The target is a phosphohistidine phosphatase from a Spirochaetales bacterium.

Target sequence: MKTVYLLRHAKAKKDIPDLPDIERPLMKRGRVDAEQMGLLLKRRGVSFDRVLCSPALRARETVQILVPFLHFSLRSVEYVDALYPASAEEIQQILSSLQEGDTVLVCGHNPAIEELSARWAGKSLEKFRTCGCFYARFSIDRWDQLSSTSPVEWEYFDPDTP

Starting minibinder: SRRRLIRILLDLRDRISRLSDALYRMAREYEARARYYASRGSGSRSERMARRSERAAREYNRRFDRAERMMFFLSELIYRLMQ

Here is the predicted structure of the unmutated complex.
């Protein structure tokens, strides 16, 4: 079994003069959402083998707030340049190239996160909000089988989900 | 109030997270220095500088580990308070 969590980074500040896009930090609402998502994942008993994160500050901050609730070391977060700003196909390729791990978090950006999630769900999702998460489980033994299969189970949830 | 306590603990965790980032950067800096001195040959001075750099890196990693354990403790406490 291989399991993927696709996480859209939390809400970032906008309209900061002269700040490069990659350096936009989370806004207060976004930090609260990341806290709530971390607590939700802990409540569900989730643990990750790998955490792949976009180098954008808003994604880094989302993960840095979230993963300590799951006792995942910040030193173990893997920052992947290709995730800023990967296409859905590029995210799938990154996952297909993994050699180890069974449960993986990817923290990235829309539209790619939403597009890949919709592909796996086999339908459009109504909304993929900031700090929204798409869970998918695949009946495969190797990551290189990912692109030729559909998940046996999936769920979209967000920080407001019970 | 409980909500106020939770916010205080989250703010504290955030400050410790920033400290852990600084400790991580220092550890990486001294690891790079150790590799630099090791690549300069086998002279006793280069070997001494490599060993000193390695010791500094280990000290910063130990402090990072301590900060991270505190972050995990605070995260668990926050979770229990929210149950």
């Amino acid at each position: 079994m291989k399991t993927v969590y696709l996480l859209r980074h939390a809400k970032a500040k906008k309209d900061i003069p002269d700040l490069p896009d990659i350096e936009r930090p989370l806004m207060k609402r976004g930090r609260v959402d990341a806290e709530q998502m971390g607590l939700l994942l802990k409540r569900r008993g989730v643990s990750f083998d790998r955490v792949l994160c976009s180098p954008a500050l808003r994604a880094r901050e989302t993960v840095q707030i979230l993963v300590p609730f799951l006792h995942f070391s910040l030193r173990s977060v893997e920052y992947v340049d290709a995730l800023y700003p990967a296409s859905a196909e590029e995210i799938q390729q990154i996952l297909s190239s993994l050699q180890e791990g069974d449960t993986v978090l990817v923290c990235g950006h829309n539209p790619a996160i939403e597009e890949l999630s919709a592909r796996w769900a086999g339908k459009s999702l109504e909304k993929f909000r900031t700090c929204g998460c798409f869970y998918a489980r695949f009946s495969i033994d190797r990551w290189d089988q990912l692109s030729s299969t559909s998940p046996v189970e999936w769920e979209y949830f967000d920080p407001d989900t019970p | 109030s409980r909500r106020r306590l939770i916010r205080i603990l989250l703010d504290l965790r955030d400050r410790i997270s920033r400290l852990s980032d600084a400790l991580y950067r220092m550890a990486r800096e001294y690891e790079a220095r150790a590799r630099y001195y090791a690549s300069r040959g086998s002279g006793s001075r280069s070997e001494r500088m490599a060993r000193r750099s390695e010791r500094a890196a280990r000290e910063y990693n130990r402090r990072f580990d301590r900060a991270e354990r505190m972050m995990f403790f605070l995260s668990e406490l926050i979770y229990r308070l929210m149950q």

Every structure and every change in binding described here is a computed prediction, not a measurement.

## Variant 1

Binder S20 grazes the target's L74, E68 hydrogen-bonds to S73 and the L74 backbone, and M82 rests on L39. Is S20G/E68R/M82F worth synthesizing for tighter binding?

Result: No, it is predicted to bind far worse. No reliable bound structure emerges. Arginine cannot accept hydrogen bonds as glutamate does, and glycine may loosen the first helix, but neither effect is isolated.

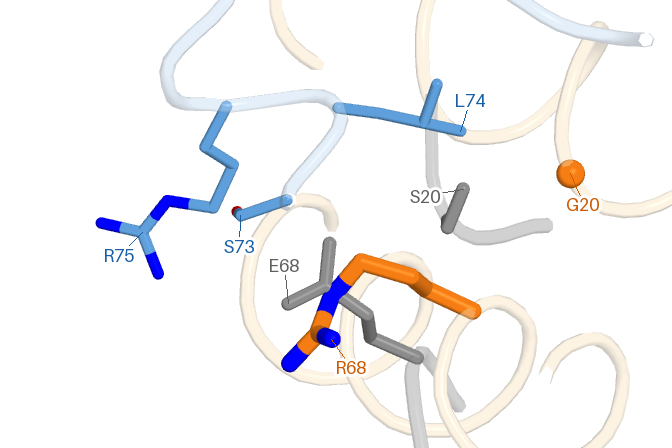
Binder mutations E68R and S20G near target S73, L74 and R75, with old side chains gray, new ones orange and target residues blue. These views use one predicted model apiece and draw its polar contacts as dashes; the description keeps to bonds found in a majority of the models.

## Variant 2

Binder N61 brushes the target's R75, F72 lies against P68, H71 and the target's own F72, and E76 forms a salt bridge with K42. How does N61F/F72I/E76D affect binding strength?

Result: Predicted strength is about the same. F61 packs against R75, and D76 keeps the bridge while adding a hydrogen bond to target H71. I72 touches only H71 and binder E68 loses S73, so gains and losses may cancel.

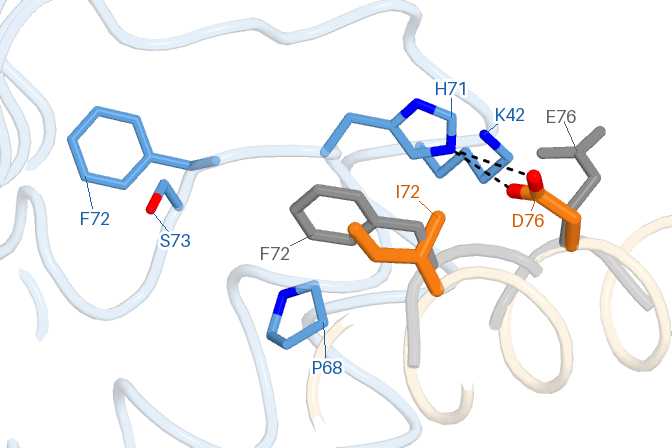
F72I and E76D beside target K42, P68, H71 and F72.

## Variant 3

Binder R7 and E76 form salt bridges with target E35 and K42, respectively, and M82 contacts L39. Would dropping R7K/E76P/M82L from the panel mean missing a better binder?

Result: No, predicted binding declines sharply, and the model cannot place the binder with confidence. Proline is the likeliest cause, since it removes the charge facing K42 and disrupts helices.

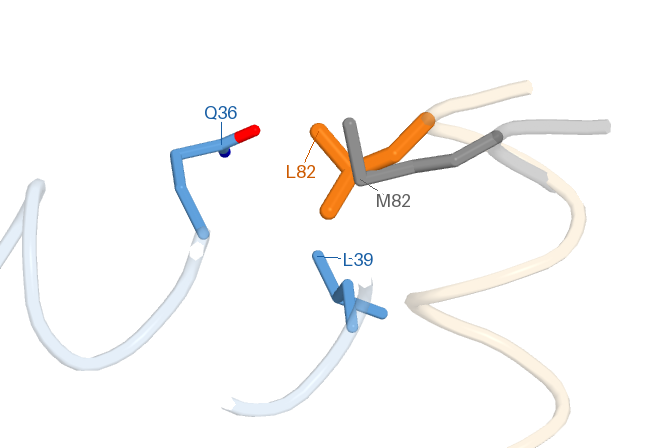
M82L near target Q36 and L39, with the variant overlaid on the earlier pose.

## Variant 4

Binder L10 leans on target E35, R13 touches F69 and hydrogen-bonds to the I65 backbone, and E76 pairs with K42. How would the affinity of L10E/R13F/E76Q compare with the current lead's?

Result: Predicted affinity is much lower, with no dependable docking position. E10 would put a negative charge beside E35, while Q76 gives up the charge that complements K42. Both could hurt.

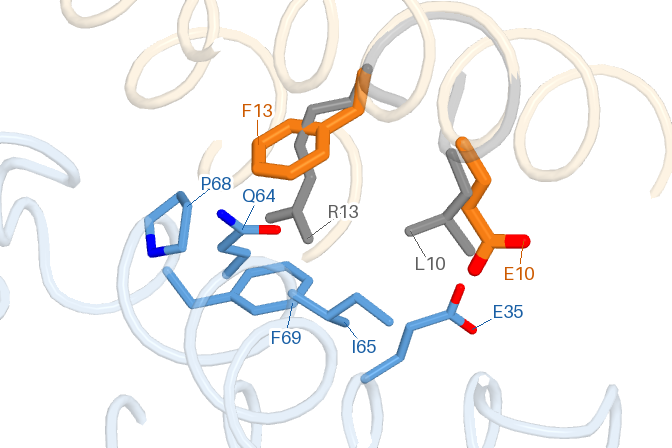
R13F and L10E near target E35, I65 and F69, overlaid on the earlier pose.

## Variant 5

Binder R13 contacts target I65 and F69, D21 only skims Q64, and Y79 covers L39, K42 and R43. What happens to binding with R13I/D21S/Y79F?

Result: It is predicted to weaken. S21 gains a hydrogen bond to Q64, but I13 loses the one to the I65 backbone and F79 no longer touches L39. The losses may outweigh the gain.

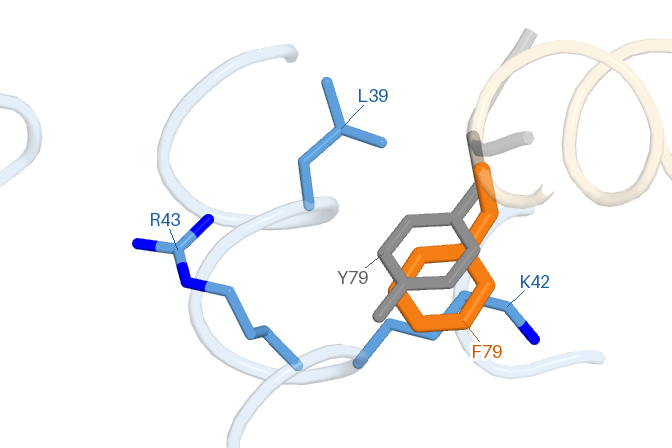
Y79F beside target L39, K42 and R43.

## Variant 6

Binder R13 and I78 both touch target F69, while E68 hydrogen-bonds to S73 and the L74 backbone. Is R13E/E68F/I78D worth making for tighter binding?

Result: No, the prediction is far worse, and the binder's placement is uncertain. Two acids would flank hydrophobic F69, and phenylalanine cannot make E68's hydrogen bonds. Any of these could contribute.

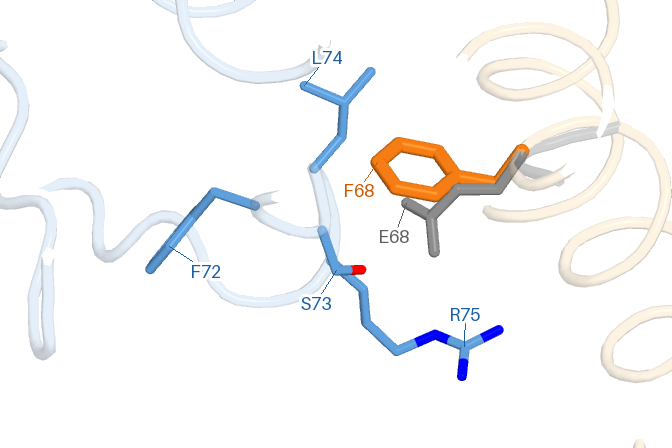
E68F near target S73, L74 and R75, overlaid on the earlier pose.

## Variant 7

Binder R7 pairs with target E35, R13 meets I65 and F69, and M71 sits against P68 and L74. What impact does R7H/R13W/M71F have on binding strength?

Result: Predicted strength decreases greatly. H7 makes no stable contact and F71 touches only P68, although W13 spreads over E35, P68 and F69 and keeps the I65 hydrogen bond. The lost salt bridge or the bulk of the new rings may matter, but the contacts do not clearly explain so large a drop.

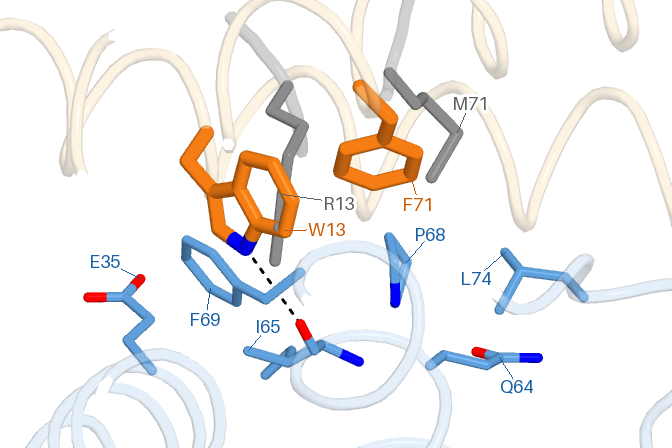
R13W and M71F among target E35, I65, P68, F69 and L74.

## Variant 8

Binder S20 lightly touches target L74, F72 covers P68, H71 and F72, and Y79 spans L39, K42 and R43. Would skipping S20D/F72A/Y79Q mean overlooking a better binder?

Result: No, modelled binding falls steeply and no convincing complex forms. Removing both aromatic rings probably strips too much packing surface from the second helix.

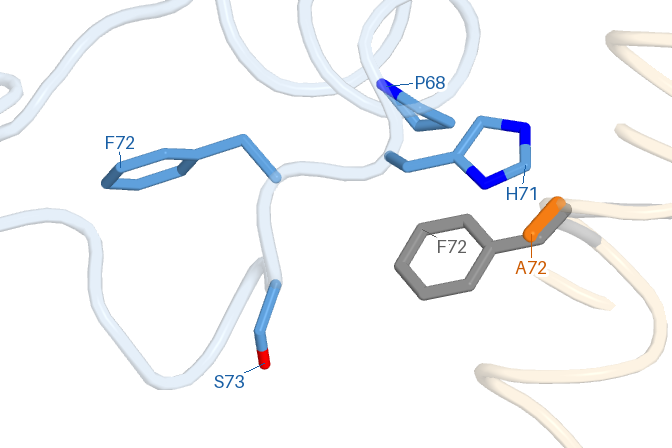
F72A near target P68, H71 and F72, overlaid on the earlier pose.

## Variant 9

Binder E68 hydrogen-bonds to target S73 and L74, while S75 and I78 press against F69. Imagine the current lead with E68L/S75G/I78L: how would its affinity compare?

Result: Expected affinity is far lower, without a trustworthy bound arrangement. L68 cannot supply those hydrogen bonds, and G75 may both destabilize the helix and leave a gap beside F69.

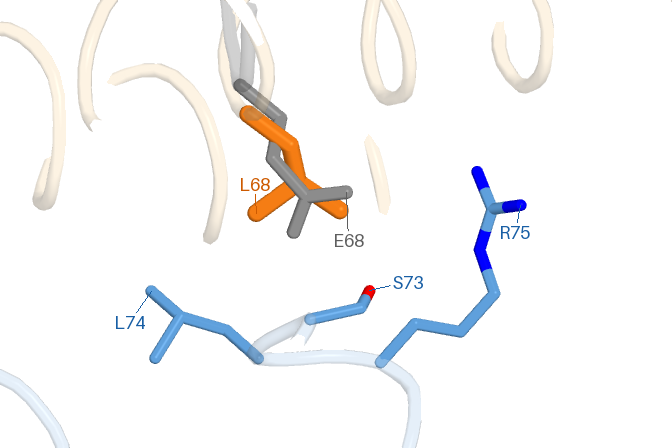
E68L near target S73, L74 and R75, overlaid on the earlier pose.

## Variant 10

Binder R13 contacts target I65 and F69, D21 grazes Q64, and F72 meets P68, H71 and F72. What happens to binding if we choose R13F/D21N/F72I?

Result: Predicted binding is roughly unchanged. F13 trades its predecessor's hydrogen bond for packing across E35, I65, P68 and F69. N21 hydrogen-bonds to R60, while I72 loses the target's F72. R13F is tolerated here, which points toward L10E or E76Q as the trouble in variant 4.

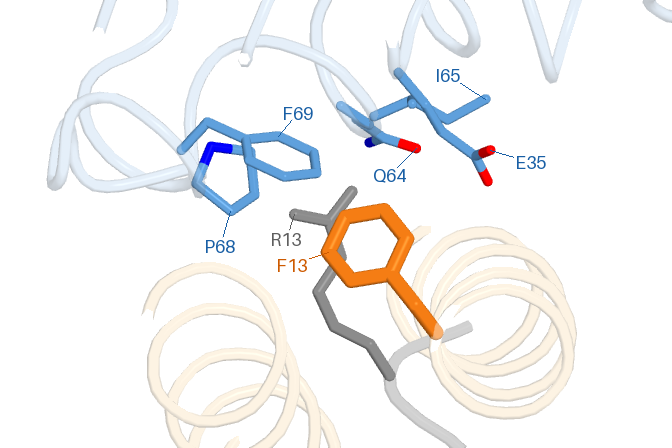
R13F beside target E35, I65, P68 and F69.

## Variant 11

Binder R13 hydrogen-bonds to the target's I65 backbone, R13 and S75 touch F69, and E76 pairs with K42. Is R13Y/S75A/E76D worth synthesizing for tighter binding?

Result: Yes, it is predicted to bind better, and it becomes the current lead. Y13 combines ring packing on E35, I65 and F69 with the backbone hydrogen bond. A75 keeps the F69 contact and favors a helix, and D76 engages both K42 and H71. Binder D21 also gains a salt bridge to target R60. Each change plausibly helps, though none is tested alone.

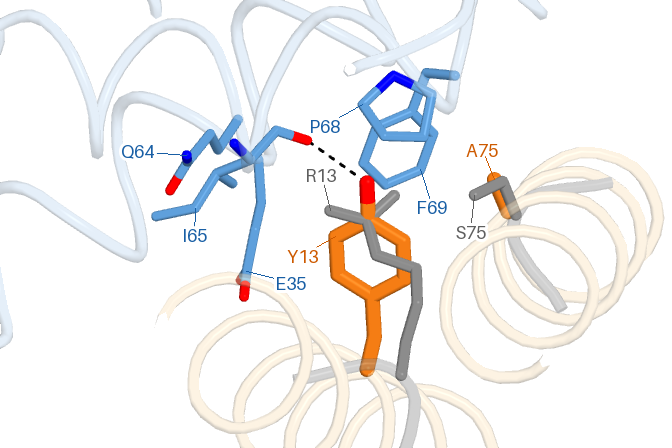
R13Y and S75A near target E35, I65, P68 and F69.

## Variant 12

Binder D14 pairs with target R31 but lies near the like-charged E35, R25 sits against the like-charged R60, and D65 pairs with R75. How does D14R/R25E/D65K change binding strength?

Result: Predicted strength decreases. R14 bridges to E35 and E25 to R60, but the R31 bridge disappears and K65 has no lasting contact. The original pairings, perhaps especially the one with R75, may be worth more than the new ones.

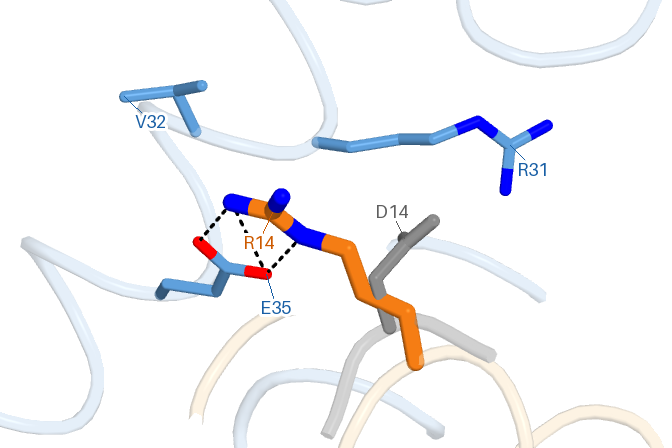
D14R beside target R31, V32 and E35.

## Variant 13

Binder L10 touches target E35, F64 lies on L74 and R75, and M71 meets P68. Would leaving L10F/F64L/M71L out of the panel mean missing a better binder?

Result: Yes, predicted binding improves, and these mutations carry forward into a new lead. F10 reaches L39 as well as E35, L64 retains R75, and L71 retains P68. Binder Y24 gains packing on target R60 and Y79, while N61 loses its hydrogen bonds to R75. The added packing may account for the improvement.

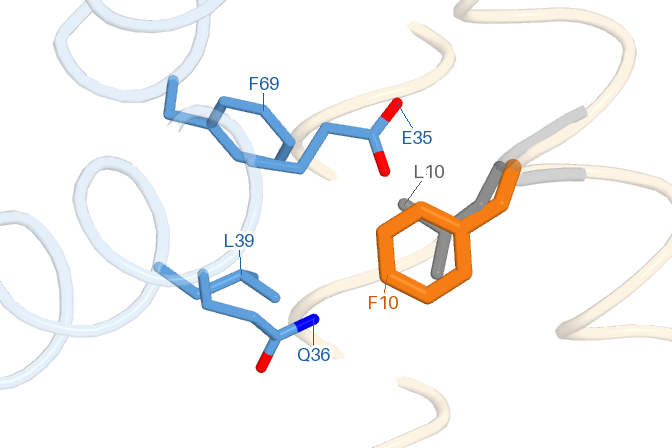
L10F near target E35, Q36, L39 and F69.

## Variant 14

Binder Y13 contacts target E35, I65 and F69, D14 pairs with R31, and D76 engages K42 and H71. How would the affinity of Y13I/D14W/D76Y compare with the current lead's?

Result: Predicted affinity is lower. I13 keeps only F69, and Y76 finds no consistent partner. W14 packs against R31, E61 and I65, but this apparently cannot replace two salt bridges and tyrosine's contacts at position 13.

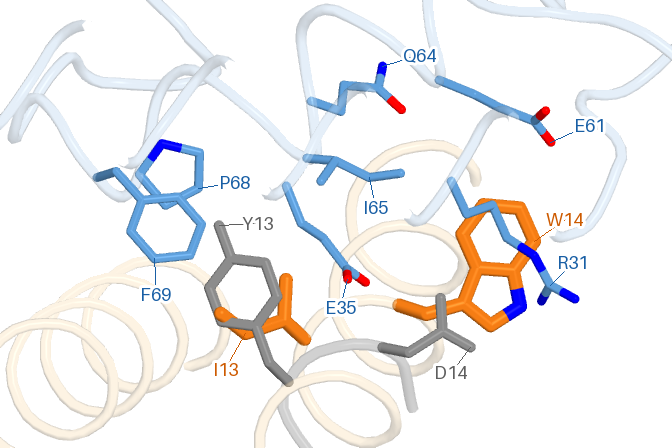
Y13I and D14W among target R31, E35, E61, I65 and F69.

## Variant 15

Binder Y24 rests on target R60 and Y79, E68 hydrogen-bonds to S73 and L74, and M82 touches L39. What happens to binding with Y24F/E68D/M82S?

Result: It is predicted to get much weaker. F24 and S82 make no persistent contacts, and D68 merely grazes R75. Aspartate keeps the charge but seems too short for glutamate's hydrogen bonds, although the other two losses could matter as well.

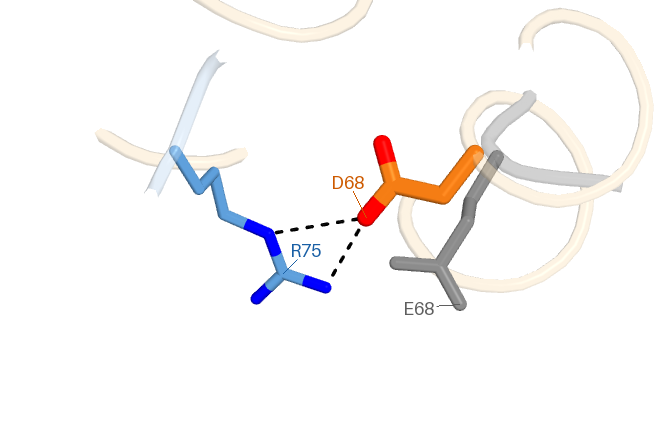
E68D near target R75, with the old binder overlaid on the new pose.

## Variant 16

Binder D21 pairs with target R60 and hydrogen-bonds to Q64, L64 touches R75, and L71 meets P68. Is D21Y/L64Y/L71M worth making for tighter binding?

Result: No, it is predicted to bind worse. Y64 adds packing and a backbone hydrogen bond at L74, and M71 keeps P68. However, Y21 exchanges the R60 salt bridge for a hydrogen bond, and binder Y24 loses its packing. Those losses may dominate.

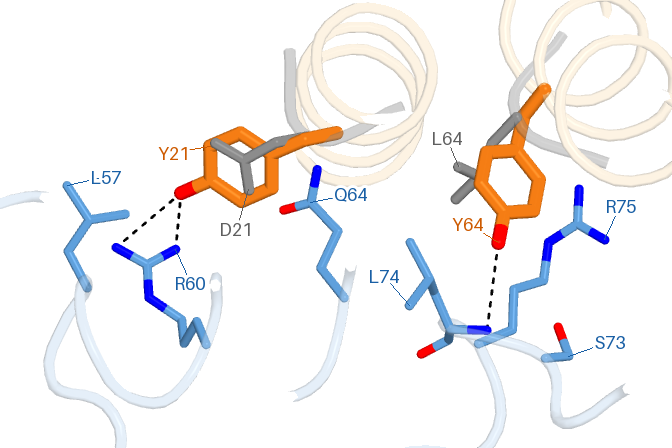
D21Y and L64Y near target R60, Q64, L74 and R75.

## What the target wants

The best design is variant 13, which carries L10F/R13Y/F64L/M71L/S75A/E76D. It is predicted to bind better than the starting design, with a confidently modelled interface.

Final sequence: SRRRLIRILFDLYDRISRLSDALYRMAREYEARARYYASRGSGSRSERMARRSERAAREYNRRLDRAERMLFFLADLIYRLMQ

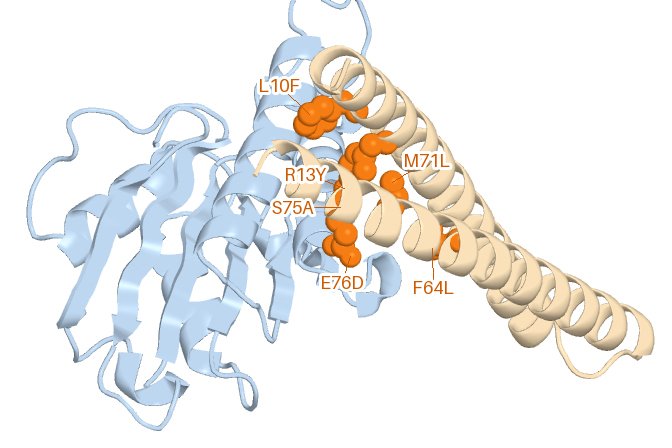
The final complex, with the target pale blue, the binder pale orange and side chains that differ from the start shown as orange spheres.

Because mutations come in groups, preferences at single positions are inferences. The predictions favor hydrophobic cover over the target's L39, P68 and F69, supplied by binder F10, Y13, L71, F72, A75, I78, Y79 and M82. Position 13 does best with a ring that also donates a hydrogen bond, although tryptophan appears only in a much poorer variant. Position 72 tolerates isoleucine, and binder Y24 adds packing on target R60 and Y79.

Around this patch, they favor acids facing the target's basic residues: binder D14 with R31, D21 with R60, D65 with R75 and D76 with K42. Glutamate appears to suit position 68, where it reaches target S73 and the L74 backbone. Every variant that replaces binder R7, E68, I78 or M82 is predicted to bind far worse.

The predictions argue against glycine or proline in the binding helices, acids beside target E35 or F69 at binder positions 10, 13 and 78, stripping the rings from positions 72 and 79 together, and trading established salt bridges for bulk.